Side-chain swaps in a nanobody against acylphosphatase

A tyrosine on one strand of acylphosphatase meets all three CDR loops of the starting nanobody, with acidic residues and a helix nearby.

Target sequence: MLMLRAVVRGRVQGVGFRYFVQRRAESIGLTGWVKNLYSGDVQLEACGSDEQVSALIEELRKGPPMSDVSDVEYSTEPADKSPFLSFDVRF

Starting nanobody: QVQLVESGGGLVQAGGSLRLSCAASGRTFHLLTMGWFRQAPGKERESVAAISDSGGSTHYADSVKGRFTISRDNSKNTVYLQMNSLKPEDTAVYYCAAAEGYSKDWNIRYKYWGQGTQVTVSS

This is the structural model for those sequences.
């Protein structure tokens, strides 16, 4: 399984983005968290299979209707198991 | 672990074309940013071209813009470098490289490297 670390840039705060990410991650079956950064970006970590991580990245590039995603930067690392119990919004 | 194998190098006259291929194995290819690098004798290895995991974004060194095209076929786990209008100064060993992730500024650490394929451009 993979640990995904991502930063989403663009018009991504104040548009329901964190809630969108949480809903999509739960539907896909990922665990992790998402939060707003003071820079205006959205930061997240997610743990799951290669296919689950790839699916979330595709959703991040779309974003919710009121967003305008300009960039999704990310890295992946191998993980033996998820350190998360659920997918949470953090503040 | 990712393994990368380049092919398609050879000897070509100036003005000619070559297509390099790089076959990848060992990990999910569509999560990899791919790049081509080259190293001429006595020189440092330099970036030539890069392509995002999705294939939606590309980057080229100024010295090859308009002449080289990077592409990928995720169904074949392969990245390509089409090299047109070749010049003697393009003579080098060409390396395929892969990174686990993507960044728009292309400031990415390439973890995996192929063994290289020689390209020689005669005048």

All structures and outcomes here are computed predictions, and none comes from an experiment. Numbering runs sequentially along each chain, not by an antibody scheme, and that tyrosine is target Tyr74. Swapped residues always belong to the binder, and the residues they touch to the target. Each variant is compared with the baseline, the best design so far.

1. What comes of H30L, L31H and S54R, where His30 hydrogen-bonds to target Ser54, Leu31 rests on target Asp50, Ser54 and Tyr74, and binder Ser54 grazes Arg61? The swaps are predicted to weaken binding greatly. No reliable pose emerges, perhaps because histidine replaces a useful hydrophobic contact.

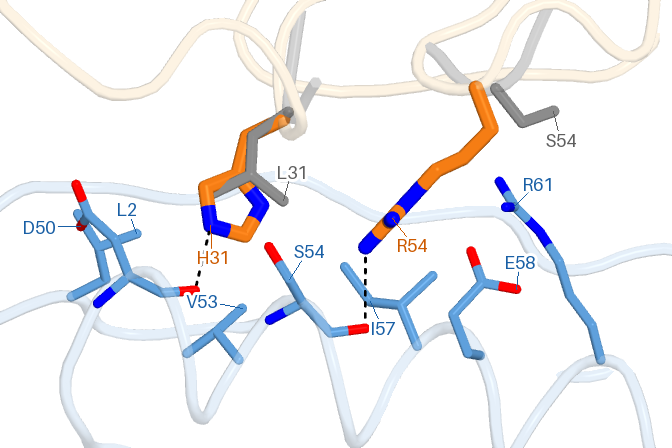
L31H and S54R near target Asp50, Ser54 and Arg61, with old side chains gray, new ones orange and target residues blue. These views use one predicted model apiece and draw its polar contacts as dashes; the text follows the consensus of the predictions, so the two can differ.

2. How do R27L, S54Y and S103K fare, when Arg27 skims target Leu2, Asp50 and Thr76, binder Ser54 skims Arg61, and Ser103 hydrogen-bonds to Glu73? The variant underperforms badly in silico. It cannot be placed with confidence, so no contacts explain the loss.

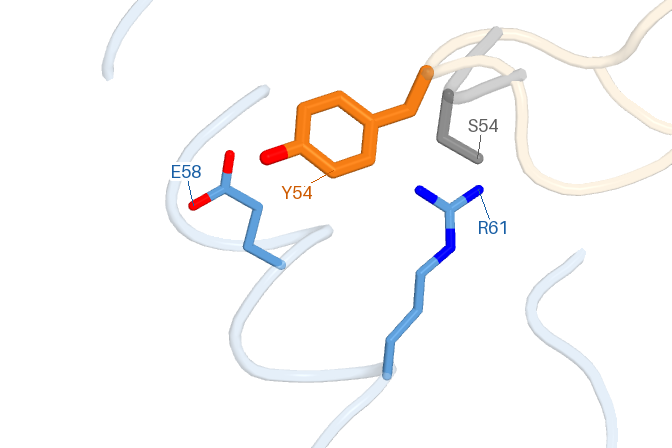
S54Y, laid onto the baseline pose, near target Glu58 and Arg61.

3. What about G56S and S57R, at CDR2 positions with no steady target contact? The pair is predicted to strengthen binding and joins the baseline. Ser56 stays unengaged, while Arg57 hydrogen-bonds to the target's Ser70 backbone and forms a salt bridge with Asp71. That charge pairing is the likely benefit, though neither swap is tested alone.

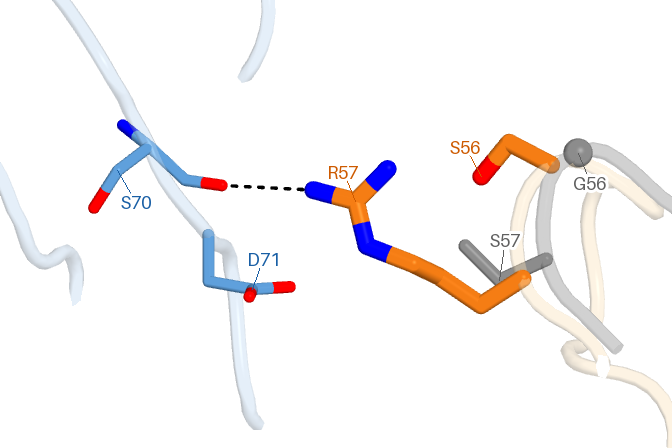
S57R and G56S with target Ser70 and Asp71.

4. What follows D53V, R57I, E100L and Y102I, given that Asp53 bonds to target Arg61 and Tyr74, Arg57 holds Ser70 and Asp71, Glu100 brushes the strand, and Tyr102 pairs backbones with Tyr74? This variant is far inferior by the score. It has no dependable pose, plausibly because aliphatic side chains cannot replace the salt bridges.

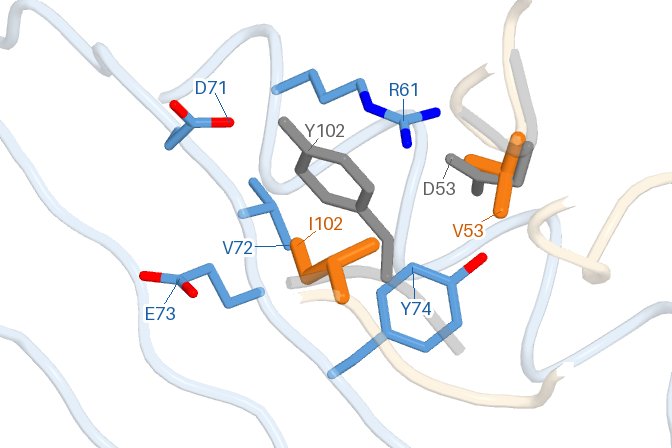
Y102I and D53V, laid onto the baseline pose, near target Arg61 and Tyr74.

5. Asp53 forms a salt bridge with target Arg61 and bonds to Tyr74, while Glu100 lightly meets Tyr74 through Thr76, so what do D53N and E100L do? They are expected to hurt. The pose shifts, leaving Asn53 just reaching Glu58 and Leu100 hardly engaged. Binder Leu31 gains a backbone bond to Tyr74, probably too little to repay the lost bridge and binder Thr28's lost bond to Asp50.

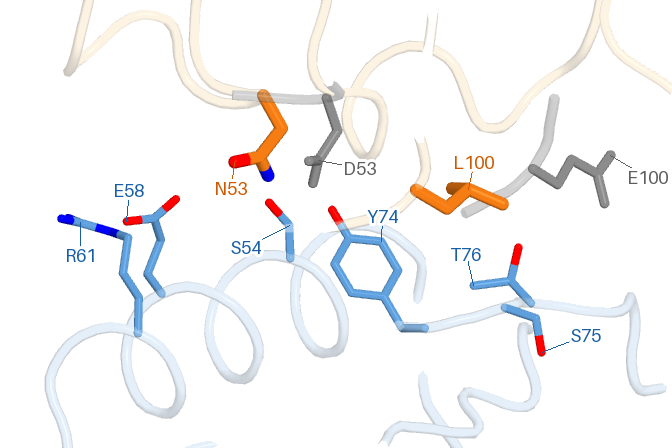
D53N and E100L near target Glu58, Arg61 and Tyr74.

6. Where do T28Y, L31N, D53E and S54T lead, with Thr28 bonded to target Asp50, Leu31 against the helix and Tyr74, Asp53 bridging to Arg61, and binder Ser54 grazing it? Binding is predicted to weaken sharply. Tyr28 meets Leu2, Asn31 bonds to target Ser54, and Glu53 keeps the bridge. However, the pose moves and binder Arg57 releases Ser70 and Asp71, which may contribute.

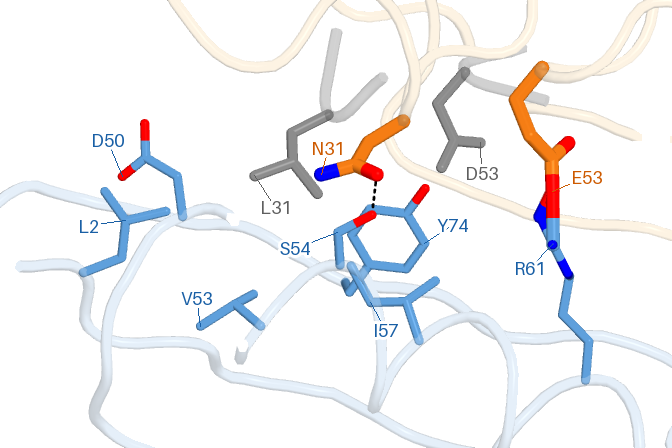
L31N and D53E near target Ser54, Arg61 and Tyr74.

7. Do H30L and E100L matter, when His30 only brushes target Ser54 and Tyr74, and Glu100 only brushes the strand? The variant underperforms in silico. Leu30 remains marginal and Leu100 pairs backbones with Thr76, so the contacts do not explain the decline.

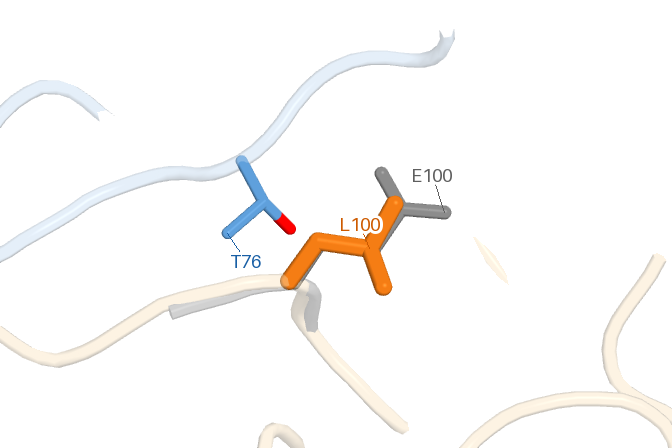
E100L beside target Thr76.

8. What is the effect of T28I and L31I, where Thr28 hydrogen-bonds to target Asp50 and Leu31 lies against target Asp50, Val53, Ser54 and Tyr74? They are expected to hurt considerably. Ile28 sits on Asp50 and Glu51 with no hydroxyl to offer. Ile31 makes a backbone bond to Tyr74 but packs only against target Ser54, suggesting that its branching fits less well.

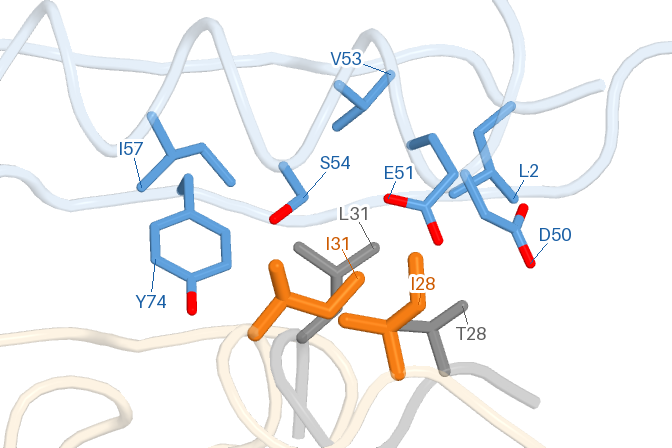
L31I and T28I near target Asp50, Glu51, Ser54 and Tyr74.

9. How do D53N and G101W combine, given Asp53's bonds to target Arg61 and Tyr74, and Gly101's faint contact with Tyr74 and Ser75? The variant outperforms in silico and becomes the baseline. Asn53 hydrogen-bonds to Arg61, while Trp101 bonds to Asp71 and rests on Glu73. The pose shifts, so binder Glu100 pairs backbones with Tyr74 and binder Tyr102 with Val72, while binder Arg57 loses its bond to Ser70. Since D53N also appears in variant 5, a side chain at 101 plausibly helps, though it is not isolated.

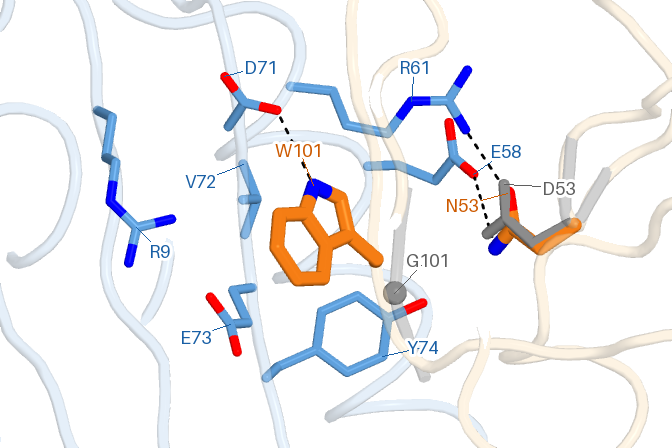
G101W and D53N, with the old binder laid onto the new pose, near target Arg61, Asp71 and Glu73.

10. What do L31F, S54G, R57Q and Y102F bring, when Leu31 touches target Ser54 and Tyr74, binder Ser54 is free, Arg57 lies near Arg61, and Tyr102 covers Arg61, Asp71 and Val72? By the score, the result is far inferior. Phe31 packs broadly and Gly54 bonds to Glu58, but Phe102 misses Asp71 and binder Glu100 loses its bond to Thr76. More contact apparently need not mean a better fit.

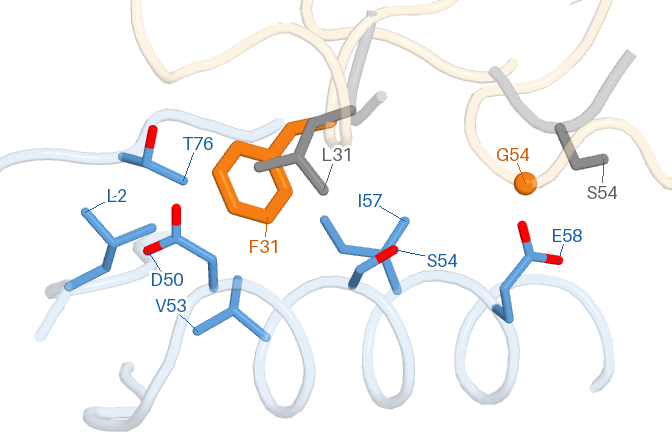
L31F and S54G near target Val53, Ile57, Glu58 and Thr76.

11. Binder Ser54 is free, Trp101 holds target Asp71 and Glu73, Tyr102 covers Arg61, Asp71 and Val72, and Lys104 bridges to Asp68, so what of S54T, W101R, Y102M and K104S? They are predicted to weaken binding substantially. Thr54 meets Glu58, Arg101 bridges to Asp71 near the like-charged Arg9, and Met102 touches Ile57 and Arg61. Losing the aromatic ring and the Asp68 bridge may outweigh these gains.

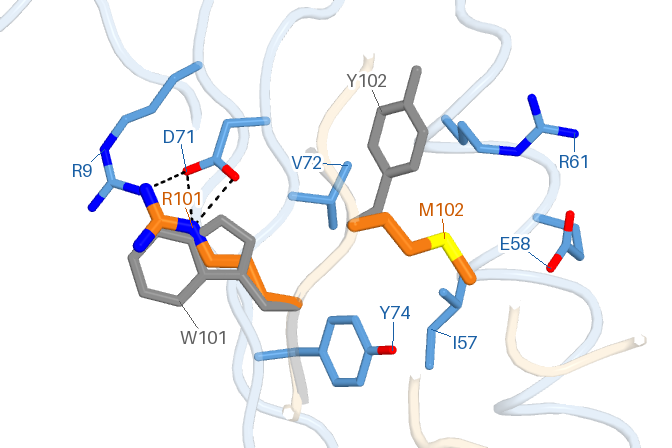
Y102M and W101R near target Arg9, Ile57, Arg61 and Asp71.

12. How do H30L and E100L behave on this baseline, where His30 skims target Asp50 and Ser54, and Glu100 lies along Tyr74 and Ser75 and bonds to Thr76? In silico, the variant underperforms severely. No trustworthy pose results, and losing glutamate's polar contact is one possible cause.

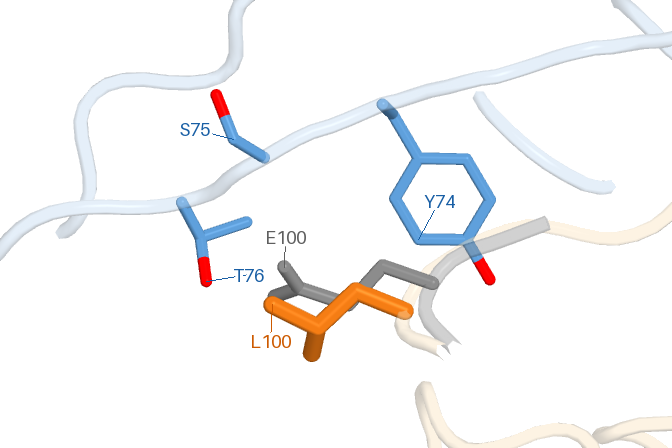
E100L, laid onto the baseline pose, beside target Tyr74, Ser75 and Thr76.

13. What happens with S103F and K104Q, given Ser103's hydrogen bond to target Asp71 and Lys104's hold on Asp68 and Ser70? The swaps are expected to hurt greatly. The pose becomes uncertain, perhaps because this acidic stretch loses both a hydroxyl partner and a positive charge.

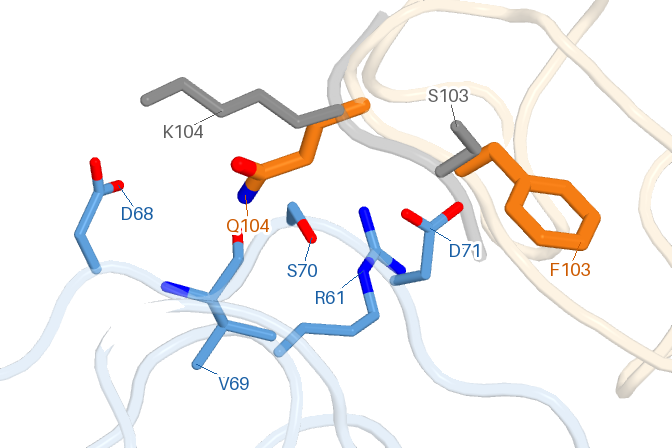
K104Q and S103F, laid onto the baseline pose, near target Asp68, Ser70 and Asp71.

14. How about L31N, S52N, S56I and R57K, with Leu31 on target Ser54 and Tyr74, Ser52 and Ser56 unengaged, and Arg57 near Arg61? The variant is much inferior by the score. Asn31 bonds to the helix backbone, Asn52 bonds to Glu58, Ile56 grazes it, and Lys57 still faces a like charge. A polar group at 31, against hydrophobic target Ile57, may be the cost.

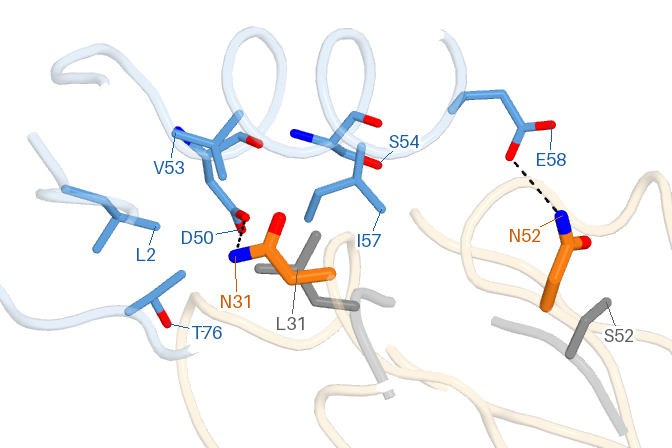
L31N and S52N near target Ser54, Ile57 and Glu58.

15. What do H30L, S52N and E100L yield, when His30 skims the target's helix, Ser52 is unengaged, and Glu100 contacts Tyr74 through Thr76? Together they are predicted to strengthen binding, and all enter the baseline. Leu30 rests on Asp50 and Glu51, Leu100 keeps the Tyr74 pairing, and binder Leu31 settles against Val53, Ile57 and Thr76. Only S52N separates this from variant 12, so it makes the difference alongside these leucines. Asn52 scarcely reaches Glu58 and Arg61, suggesting an indirect effect.

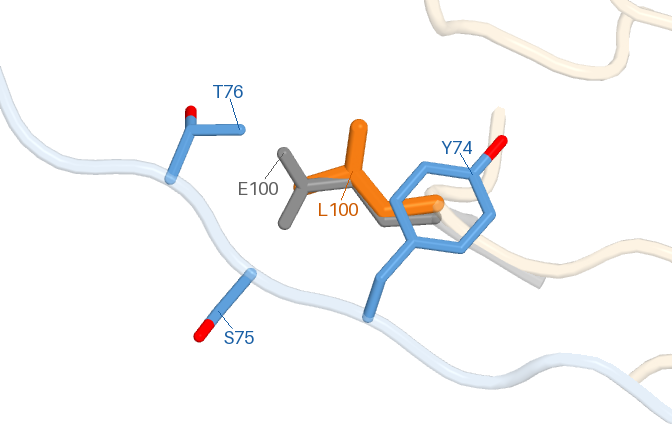
E100L beside target Tyr74, Ser75 and Thr76.

16. Leu30 lies on target Asp50 and Glu51, Leu100 on Tyr74, Trp101 on Asp71 and Glu73, and Lys104 on Asp68 and Ser70, so how do L30S, L100G, W101R and K104R compare? They are expected to hurt. Arg101 and Arg104 bridge to Asp71 and Asp68 respectively, but Ser30 and Gly100 surrender the leucines' packing, a likely source of the loss.

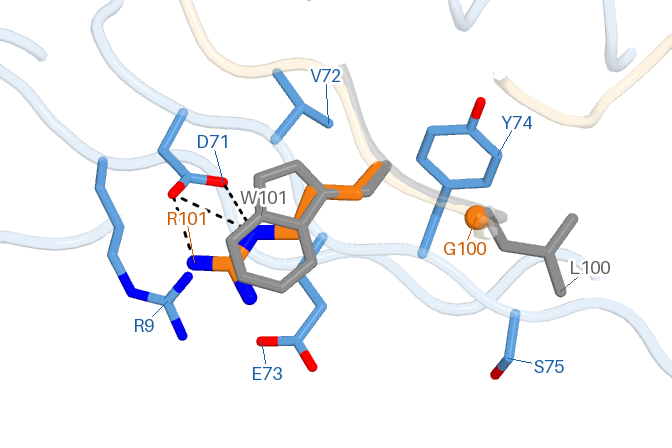
W101R and L100G near target Arg9, Asp71 and Tyr74.

17. What results from N53F, R57Q and L100M, where Asn53 hydrogen-bonds to target Ser54, Arg57 presses on Arg61, and Leu100 pairs with Tyr74? Binding is predicted to weaken markedly. No convincing pose appears, possibly because phenylalanine is bulky and cannot make asparagine's bonds.

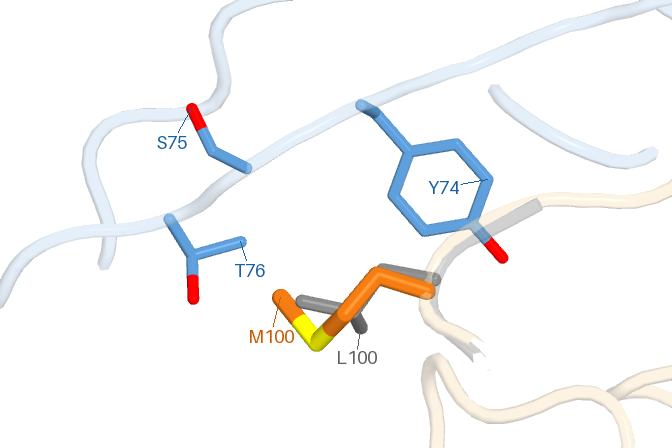
L100M, laid onto the baseline pose, beside target Tyr74, Ser75 and Thr76.

18. How do L32A, R57Q, W101R and D105T turn out, with Leu32 and Asp105 unengaged, Arg57 against target Arg61, and Trp101 on Asp71 and Glu73? The variant is superior by the score and is kept. Gln57 packs against Arg61 without a like charge, Arg101 bridges to Asp71 despite nearby Arg9, and binder Asn52 bonds to Glu58. Ala32 grazes Tyr74 and Thr105 stays free. Better charge matching may help, but R57Q and W101R also occur in losing variants, so neither earns sole credit.

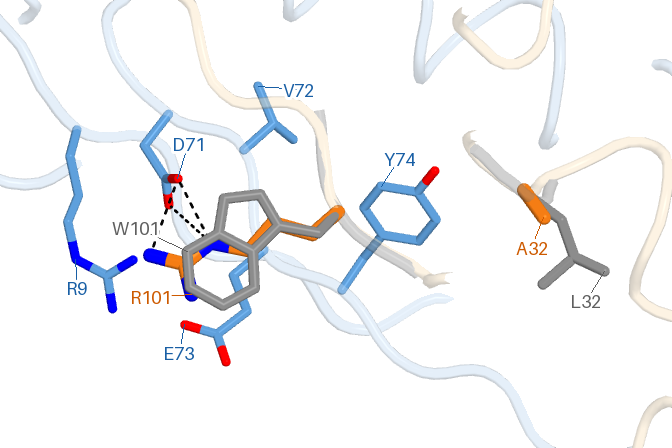
W101R and L32A near target Arg9, Asp71, Glu73 and Tyr74.

Variant 18 is the best overall. It far outperforms the start in silico, and its predicted interface is confident.

Final nanobody: QVQLVESGGGLVQAGGSLRLSCAASGRTFLLATMGWFRQAPGKERESVAAINNSGSQTHYADSVKGRFTISRDNSKNTVYLQMNSLKPEDTAVYYCAAALRYSKTWNIRYKYWGQGTQVTVSS

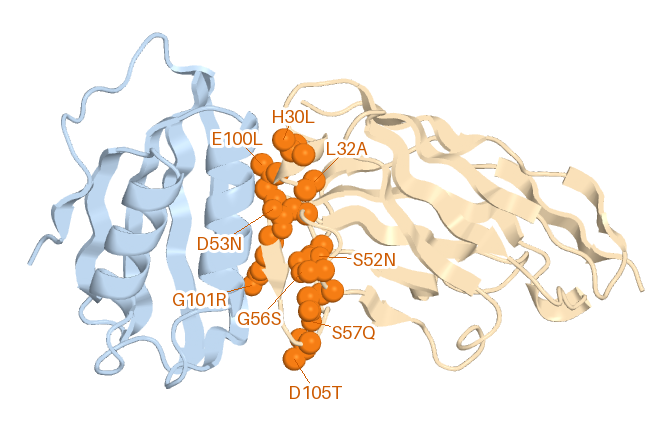
The final complex, with the target pale blue, the binder pale orange and side chains that differ from the start as orange spheres.

The predictions favor a CDR3 that runs along the target's strand, with binder positions 100, 102 and 104 pairing backbones with Tyr74, Val72 and Ser70. The preferred side chains are leucine at 100, arginine or tryptophan at 101 for target Asp71 and Glu73, tyrosine at 102 against Arg61, and lysine at 104 for Asp68.

Against the helix, they favor binder Leu30 and Leu31, the latter reaching target Val53 and Ile57. In CDR2 they favor neutral polar groups: Asn52, Ser54 and Ser56 for target Glu58, Asn53 for target Ser54, and Gln57 beside target Arg61. The leucines at 30 and 100 come out ahead only alongside Asn52.

They disfavor hydrophobic residues at binder position 53 and replacements of binder Leu31, Ser54, Tyr102, Ser103 or Lys104, although each warning rests on swaps made in combination.